How can a small helical protein grip a surface that mixes nonpolar side chains with acidic groups and exposed loop backbone? The nonpolar parts need covering, while any polar group that loses its water needs a new partner. That is the problem posed by this site on a thioesterase domain-containing protein from Actinomycetes.

Target sequence: MTDLTREAASAFVAAAGLELDEVSGTKVVGHIDLSADHHTPWGVVHGGVYTTAVESAASIGASTAVADRGEFAVGVHNGTDFLRARTEGRVDVVAVPIQQGRVQQLWSVVITATDTGKEVARGQVRLQNVPMPGSK

Starting minibinder, 65 residues: NAESKQKVFEQMVKFVRNTSKEEWDEMAEKYGDQFLDLWEHWFNYLLPEQREEYLKIRDEAWAQQ

The predicted pose of the binder on its target:
Amino acid sequence: MTDLTREAASAFVAAAGLELDEVSGTKVVGHIDLSADHHTPWGVVHGGVYTTAVESAASIGASTAVADRGEFAVGVHNGTDFLRARTEGRVDVVAVPIQQGRVQQLWSVVITATDTGKEVARGQVRLQNVPMPGSK
Amino acid sequence: NAESKQKVFEQMVKFVRNTSKEEWDEMAEKYGDQFLDLWEHWFNYLLPEQREEYLKIRDEAWAQQ
């Protein structure tokens, strides 16, 4: 509680398994190594894994973009399409901004199977920029 | 990329030097996991030595409240 990074993230976000490779205010790159831990009872990756990764990658990028002015970004809408089922393997997660306004941002996130190059999911996240305390 | 990790580190340090522990706890209560998970992801993106230095700086800044 006193140290977020010494305690696990929410169990939900931690279970998605997003690992970050590059973080900036104009691009986030990460990956997930999909496994049975991500499965539905039907033995395929649960779409919630992708929705969570979309939300996280967009939130990280949007917040990084506004951190220098004492703000971060909170998601207000996440629309994620599931395009291909998978059971295992690495997927690449790439988030880029569509619009970065003073009050809100819109980010595009695409999740691609590393082995095939085919999209497995894609989404857009609208975020609200909000001030951190002490930013005045 | 080492440059982007340094920038994220500097952003996190600036924030904790300008935010009291009480203000931090208020943000965590208000925004919950959207706030906390952001910090976990930023922290995990840092190099191990940056993580150690960040925690030292935060603890020192908040001890002087």
């Amino acid at each position: 509680m006193t140290d977020l990074t010494r305690e696990a993230a929410s169990a939900f976000v931690a279970a998605a398994g997003l690992e970050l490779d590059e973080v900036s205010g104009t691009k986030v790159v990460g990956h997930i190594d999909l496994s049975a831990d991500h499965h539905t009872p039907w033995g395929v990756v649960h779409g919630g894994v992708y929705t969570t990764a979309v939300e996280s990658a967009a939130s990280i990028g949007a917040s990084t973009a506004v951190a220098d002015r004492g703000e971060f970004a909170v998601g207000v809408h996440n629309g994620t399409d599931f395009l291909r089922a998978r059971t295992e393997g690495r997927v690449d997660v790439v988030a880029v901004p569509i619009q970065q306004g003073r009050v809100q941002q819109l980010w595009s996130v695409v999740i691609t199977a590393t082995d095939t190059g085919k999209e497995v999911a894609r989404g857009q996240v609208r975020l609200q920029n909000v001030p951190m305390p002490g930013s005045k | 990329n080492a440059e982007s990790k340094q920038k994220v580190f500097e952003q996190m340090v600036k924030f904790v030097r300008n935010t009291s522990k009480e203000e931090w706890d208020e943000m965590a209560e208000k925004y919950g996991d959207q706030f906390l998970d952001l910090w976990e992801h930023w922290f995990n993106y840092l190099l191990p030595e940056q993580r150690e230095e960040y925690l030292k700086i935060r603890d020192e800044a908040w001890a002087q409240q």

The structures and all effects on binding here are computed by a predictive model, not measured.

At the start, the binder's third helix lies against the target's I60, S63 and T64, and its second helix meets the target's F72 and P133. Each variant changes the binder and is compared with the reference, the best design so far.

## Variant 1: positions 11 and 55

Binder Q11 rests against target A67, and binder L55 grazes target T5. What follows from changing Q to E at position 11 and L to F at position 55?

Prediction: The variant ranks worse, and both changes are dropped. E11 touches target A67 and D68, F55 has no steady partner, and binder W42 gains contact with target M132. Repulsion between E11 and the acidic D68 is plausible, but neither change is tested alone.

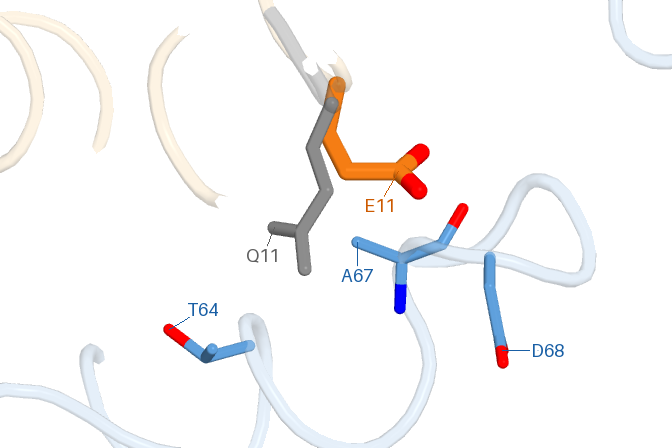
Q to E at position 11, with the old side chain gray, the new one orange, and target T64, A67 and D68 blue. Here and below, any dashes link polar atoms that lie close in one sampled model; the description keeps to bonds found in a majority of the models.

## Variant 2: position 37

Binder D37, in helix 3, hydrogen-bonds to the side chain and backbone of target S10 and touches target V13. Does D to E at position 37 matter?

Prediction: The ranking hardly moves, so D37 stays. The longer acid keeps the V13 contact but loses the S10 bonds, which suggests they are dispensable.

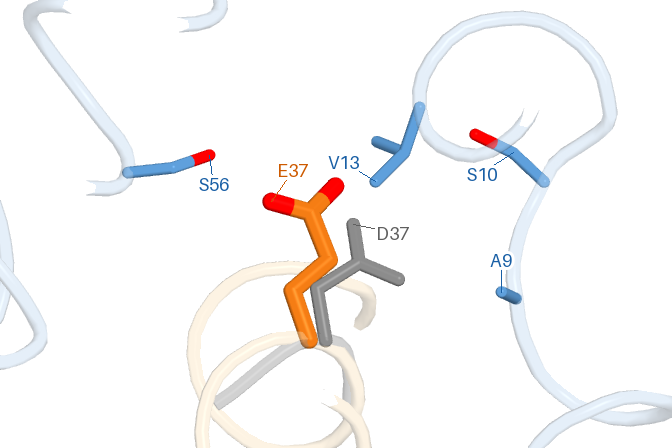
D to E at position 37, with target A9, S10, V13 and S56.

## Variant 3: position 40

On the same helix, binder E40 lies against target A9. What does E to A at position 40 do?

Prediction: It is predicted to boost binding, and A40 enters the reference. The alanine touches target A8 and A9, binder D37 also reaches A9, and binder D25 and A28 meet target L4. Removing a negative charge near the target's acidic E7 may let this loop settle against the binder.

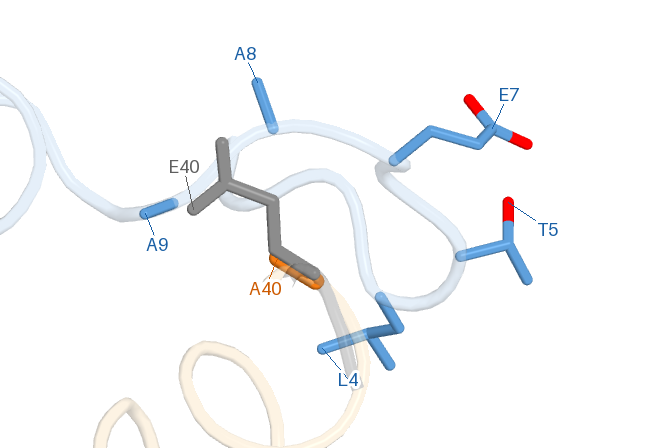
E to A at position 40, with target L4, T5, E7, A8 and A9.

## Variant 4: positions 1 and 43

Binder N1 brushes target D21 and E22, while binder F43 now leans on target E7. How do N to Y at position 1 and F to K at position 43 fare?

Prediction: This variant is less likely to bind, by the model, and is set aside. Y1 touches target E22, and K43 forms a salt bridge with E7 and a hydrogen bond to its backbone. However, binder N44 and L55 lose E7, and binder L36 loses target L4. An exposed ion pair may not repay those losses, though either change could be responsible.

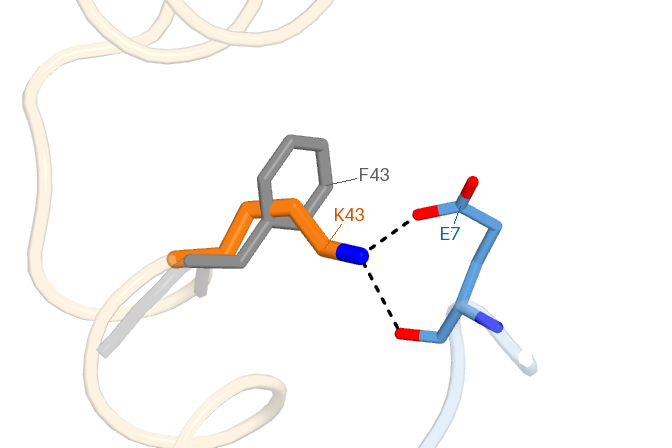
F to K at position 43, with target E7.

## Variant 5: positions 11 and 39

Binder Q11, in helix 1, touches target A67, and binder W39, in helix 3, now touches target M132. What comes of Q to I at position 11 with W to M at position 39?

Prediction: The pair ranks higher, and both changes carry forward. I11 stays on A67, while M39 makes no lasting target contact. Binder K7 gains a salt bridge with target D68, and binder K14 bonds to that residue's backbone. Isoleucine may suit the nonpolar A67 better, but the credit cannot be divided between the changes.

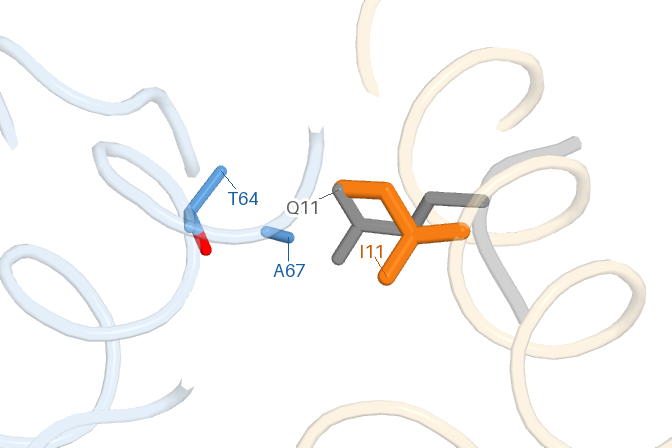
Q to I at position 11, with target T64 and A67.

## Variant 6: position 41

Binder H41 sits against the nonpolar V13 and I60 of the target. What is the effect of H to L at position 41?

Prediction: The variant ranks about level, and H41 remains. Leucine meets target L20 and S56 instead. Binder W42 trades packing against target T64 for I60 and A67, while contacts from binder K21 and L36 to target T5 and L4 lapse. Gains and losses may cancel.

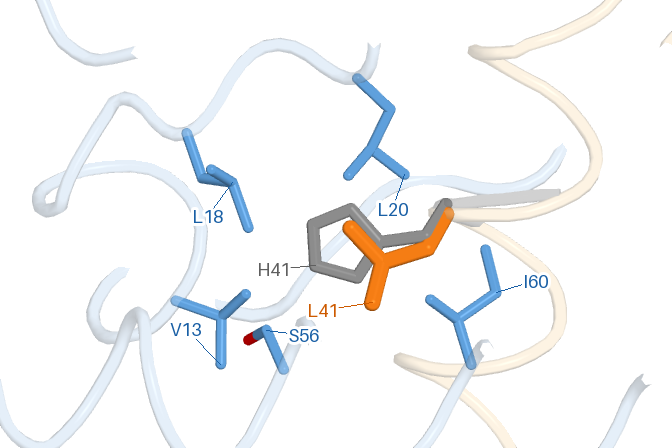
H to L at position 41, with target V13, L18, L20, S56 and I60.

## Variant 7: position 19

Binder T19, in the loop after helix 1, touches target M132. How does T to N at position 19 compare?

Prediction: By the model, this variant is more likely to bind, and it becomes the reference. N19 keeps the M132 contact and adds a hydrogen bond to the backbone of target G134, which probably helps fasten the two loops together. Elsewhere, binder W42 shifts its packing from target T64 to A67, and binder K21 leaves target T5.

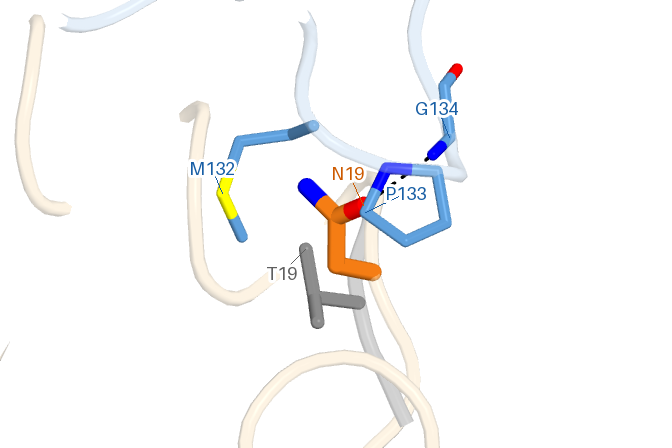
T to N at position 19, with target M132, P133 and G134.

## Variant 8: position 4

Binder S4, early in helix 1, only skims target V23. What happens with S to F at position 4?

Prediction: Predicted binding is essentially unchanged, so S4 is kept. The ring lies against target E22 and S24, polar neighbors that probably offer little reward for a hydrophobic group.

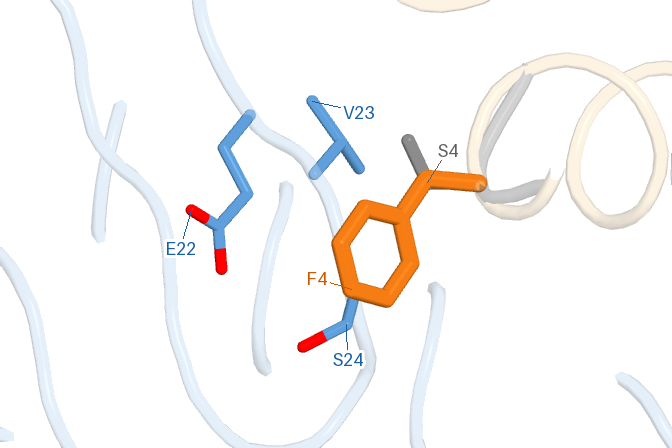
S to F at position 4, with target E22, V23 and S24.

## Variant 9: position 42

Binder W42, in helix 3, presses against target S63 and A67 and hydrogen-bonds to target T64. What does W to F at position 42 bring?

Prediction: The variant ranks far worse and is discarded. F42 only grazes target I60, S63 and T64. New contacts from binder I11 to target T64 and binder H41 to target S56 do not compensate. Phenylalanine is smaller and lacks the indole NH, so it likely gives up both fit and hydrogen bonding.

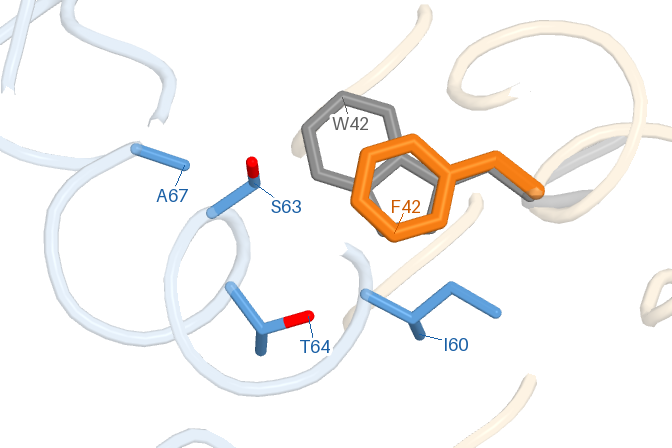
W to F at position 42, with target I60, S63, T64 and A67.

## Variant 10: position 40

Binder A40 nestles against target A8 and A9. How does the design respond to A to K at position 40?

Prediction: It ranks much the same, and A40 stays. Lysine touches the same alanines. Since a long side chain fits, the earlier gain here probably owes more to losing the acid than to saving space.

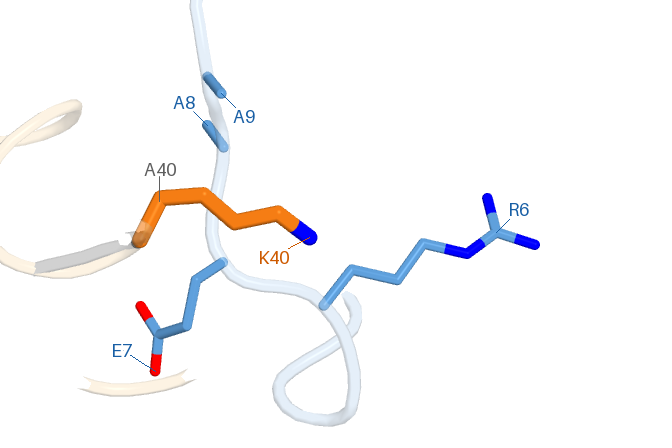
A to K at position 40, with target R6, E7, A8 and A9.

## Variant 11: position 1

Binder N1 makes only glancing contact with target D21 and E22. Does N to S at position 1 shift the ranking?

Prediction: Not appreciably, and N1 is retained. S1 forms backbone and side-chain hydrogen bonds with target E22. At a mobile, exposed chain end, such bonds may do little more than replace bonds to water.

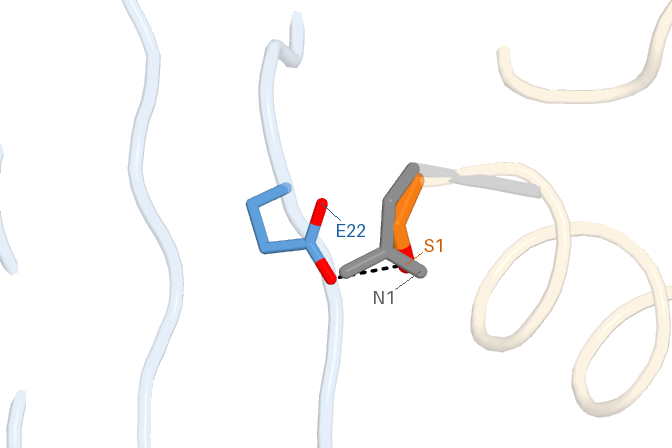
N to S at position 1, with target E22.

## Variant 12: position 23

Binder E23, in helix 2, lies against target P133. What results from E to N at position 23?

Prediction: The change is predicted to diminish binding sharply, so E23 stays. N23 still touches P133, and the contacts do not explain the drop. Asparagine's weaker tendency to form helices is one possible cause.

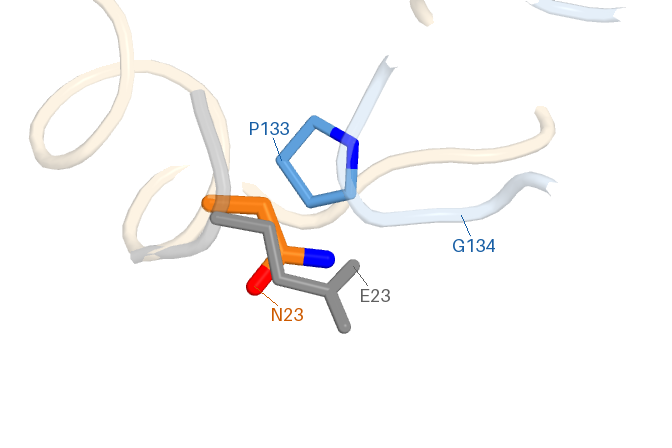
E to N at position 23, with target P133 and G134.

## Variant 13: position 26

One turn along, binder E26 just reaches target P133. What about reversing its charge, with E to K at position 26?

Prediction: The variant is about as likely to bind, by the model, and is not adopted. K26 has no stable target contact, so charge at this peripheral spot seems to matter little.

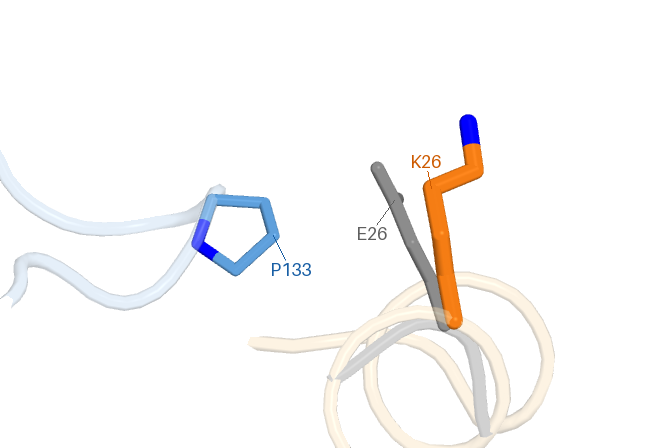
E to K at position 26, with target P133.

## Variant 14: position 42

Binder W42 contacts target S63 and A67 and bonds to target T64. Where does W to M at position 42 leave the design?

Prediction: It ranks far lower, and W42 is kept. M42 makes only faint contact with target I60, S63 and T64, and binder F15 loses target G70. Binder I11, D37 and H41 add contacts with target T64, S10 and S56, respectively. Like phenylalanine, flexible methionine apparently cannot replace a broad ring that also donates a hydrogen bond.

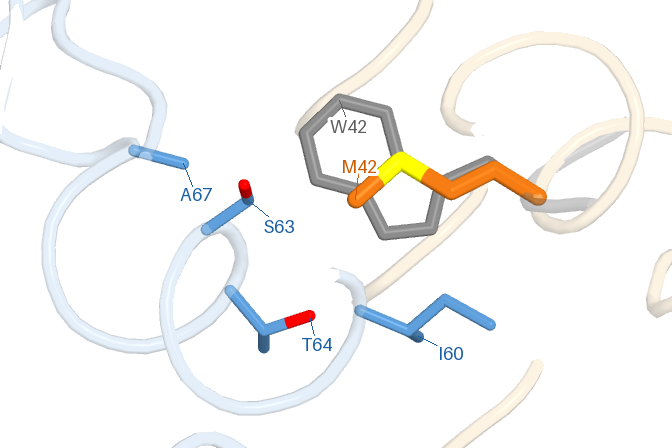
W to M at position 42, with target I60, S63, T64 and A67.

## Variant 15: positions 1 and 11

Binder N1 skims target D21 and E22, and binder I11 rests on target A67. What do N to H at position 1 and I to L at position 11 do together?

Prediction: The ranking holds roughly steady, and neither change is kept. H1 touches target E22, while L11 spans target T64, A67 and D68. Position 11 appears to accept either branched nonpolar residue, although the pairing could hide offsetting effects.

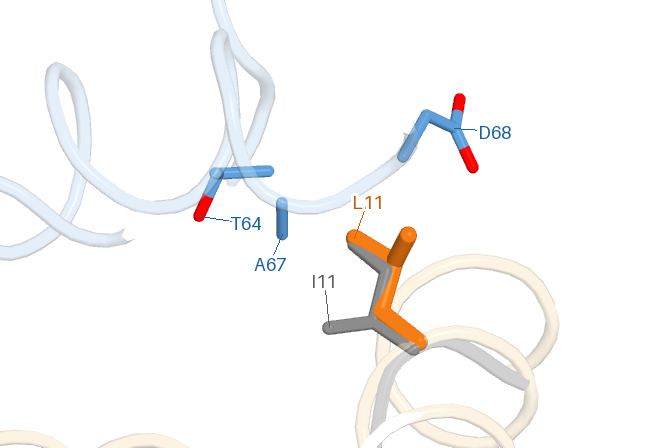
I to L at position 11, with target T64, A67 and D68.

## Variant 16: position 37

Binder D37 now forms a salt bridge with target R6, bonds to target S10 and touches target A9 and V13. How does D to F at position 37 turn out?

Prediction: It ranks about even with the reference, which keeps D37. The binder shifts on the target, and F37 meets target F12. Binder H41 gains target L18, binder F43 moves from target E7 to R6, and binder A40 loses target A8. New packing may offset the lost polar bonds.

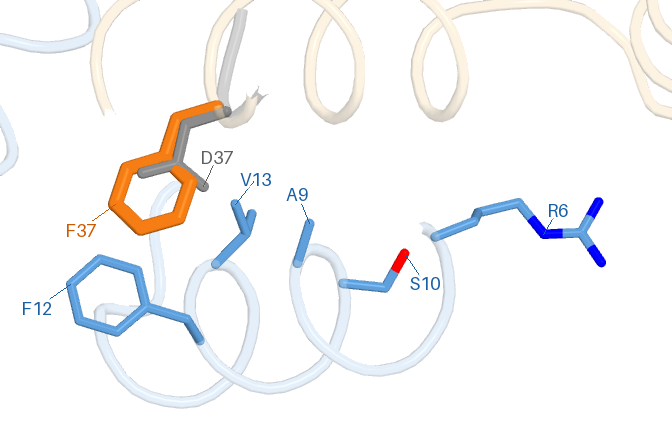
D to F at position 37, with target R6, A9, S10, F12 and V13.

## The resulting design

The best design is variant 7, which ranks far better than the start. It carries Q to I at position 11, T to N at position 19, W to M at position 39 and E to A at position 40.

Final sequence: NAESKQKVFEIMVKFVRNNSKEEWDEMAEKYGDQFLDLMAHWFNYLLPEQREEYLKIRDEAWAQQ

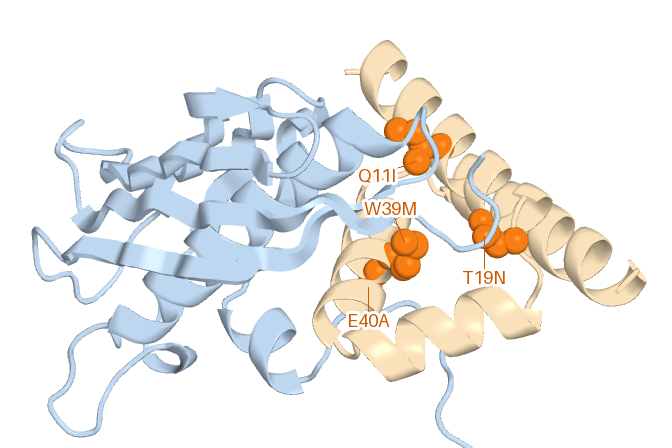
The whole final complex, with the target pale blue, the binder pale orange, and side chains that differ from the start as orange spheres.

## What this target wants

The predictions favor tryptophan at binder position 42, lying against target S63 and A67 and bonding to T64, and glutamate at position 23, beside target P133. They also favor asparagine at 19 to reach the target's backbone, and alanine or lysine over glutamate at 40. Isoleucine or leucine seems to suit position 11, though that evidence comes from paired changes, with methionine at 39.

Other modelled contacts are untested by any change. Binder F15, M27, Y31 and F35 cover the nonpolar patch around target F72 and M132, binder L38 meets target I60, and binder Y45 lies along target L20 and V23. The changes tried at binder positions 4, 26, 37 and 41, and serine at 1, make little predicted difference.

The predictions argue most strongly against phenylalanine or methionine at 42 and asparagine at 23. Glutamate at 11 and lysine at 43 also deserve caution, although each appears only alongside another change.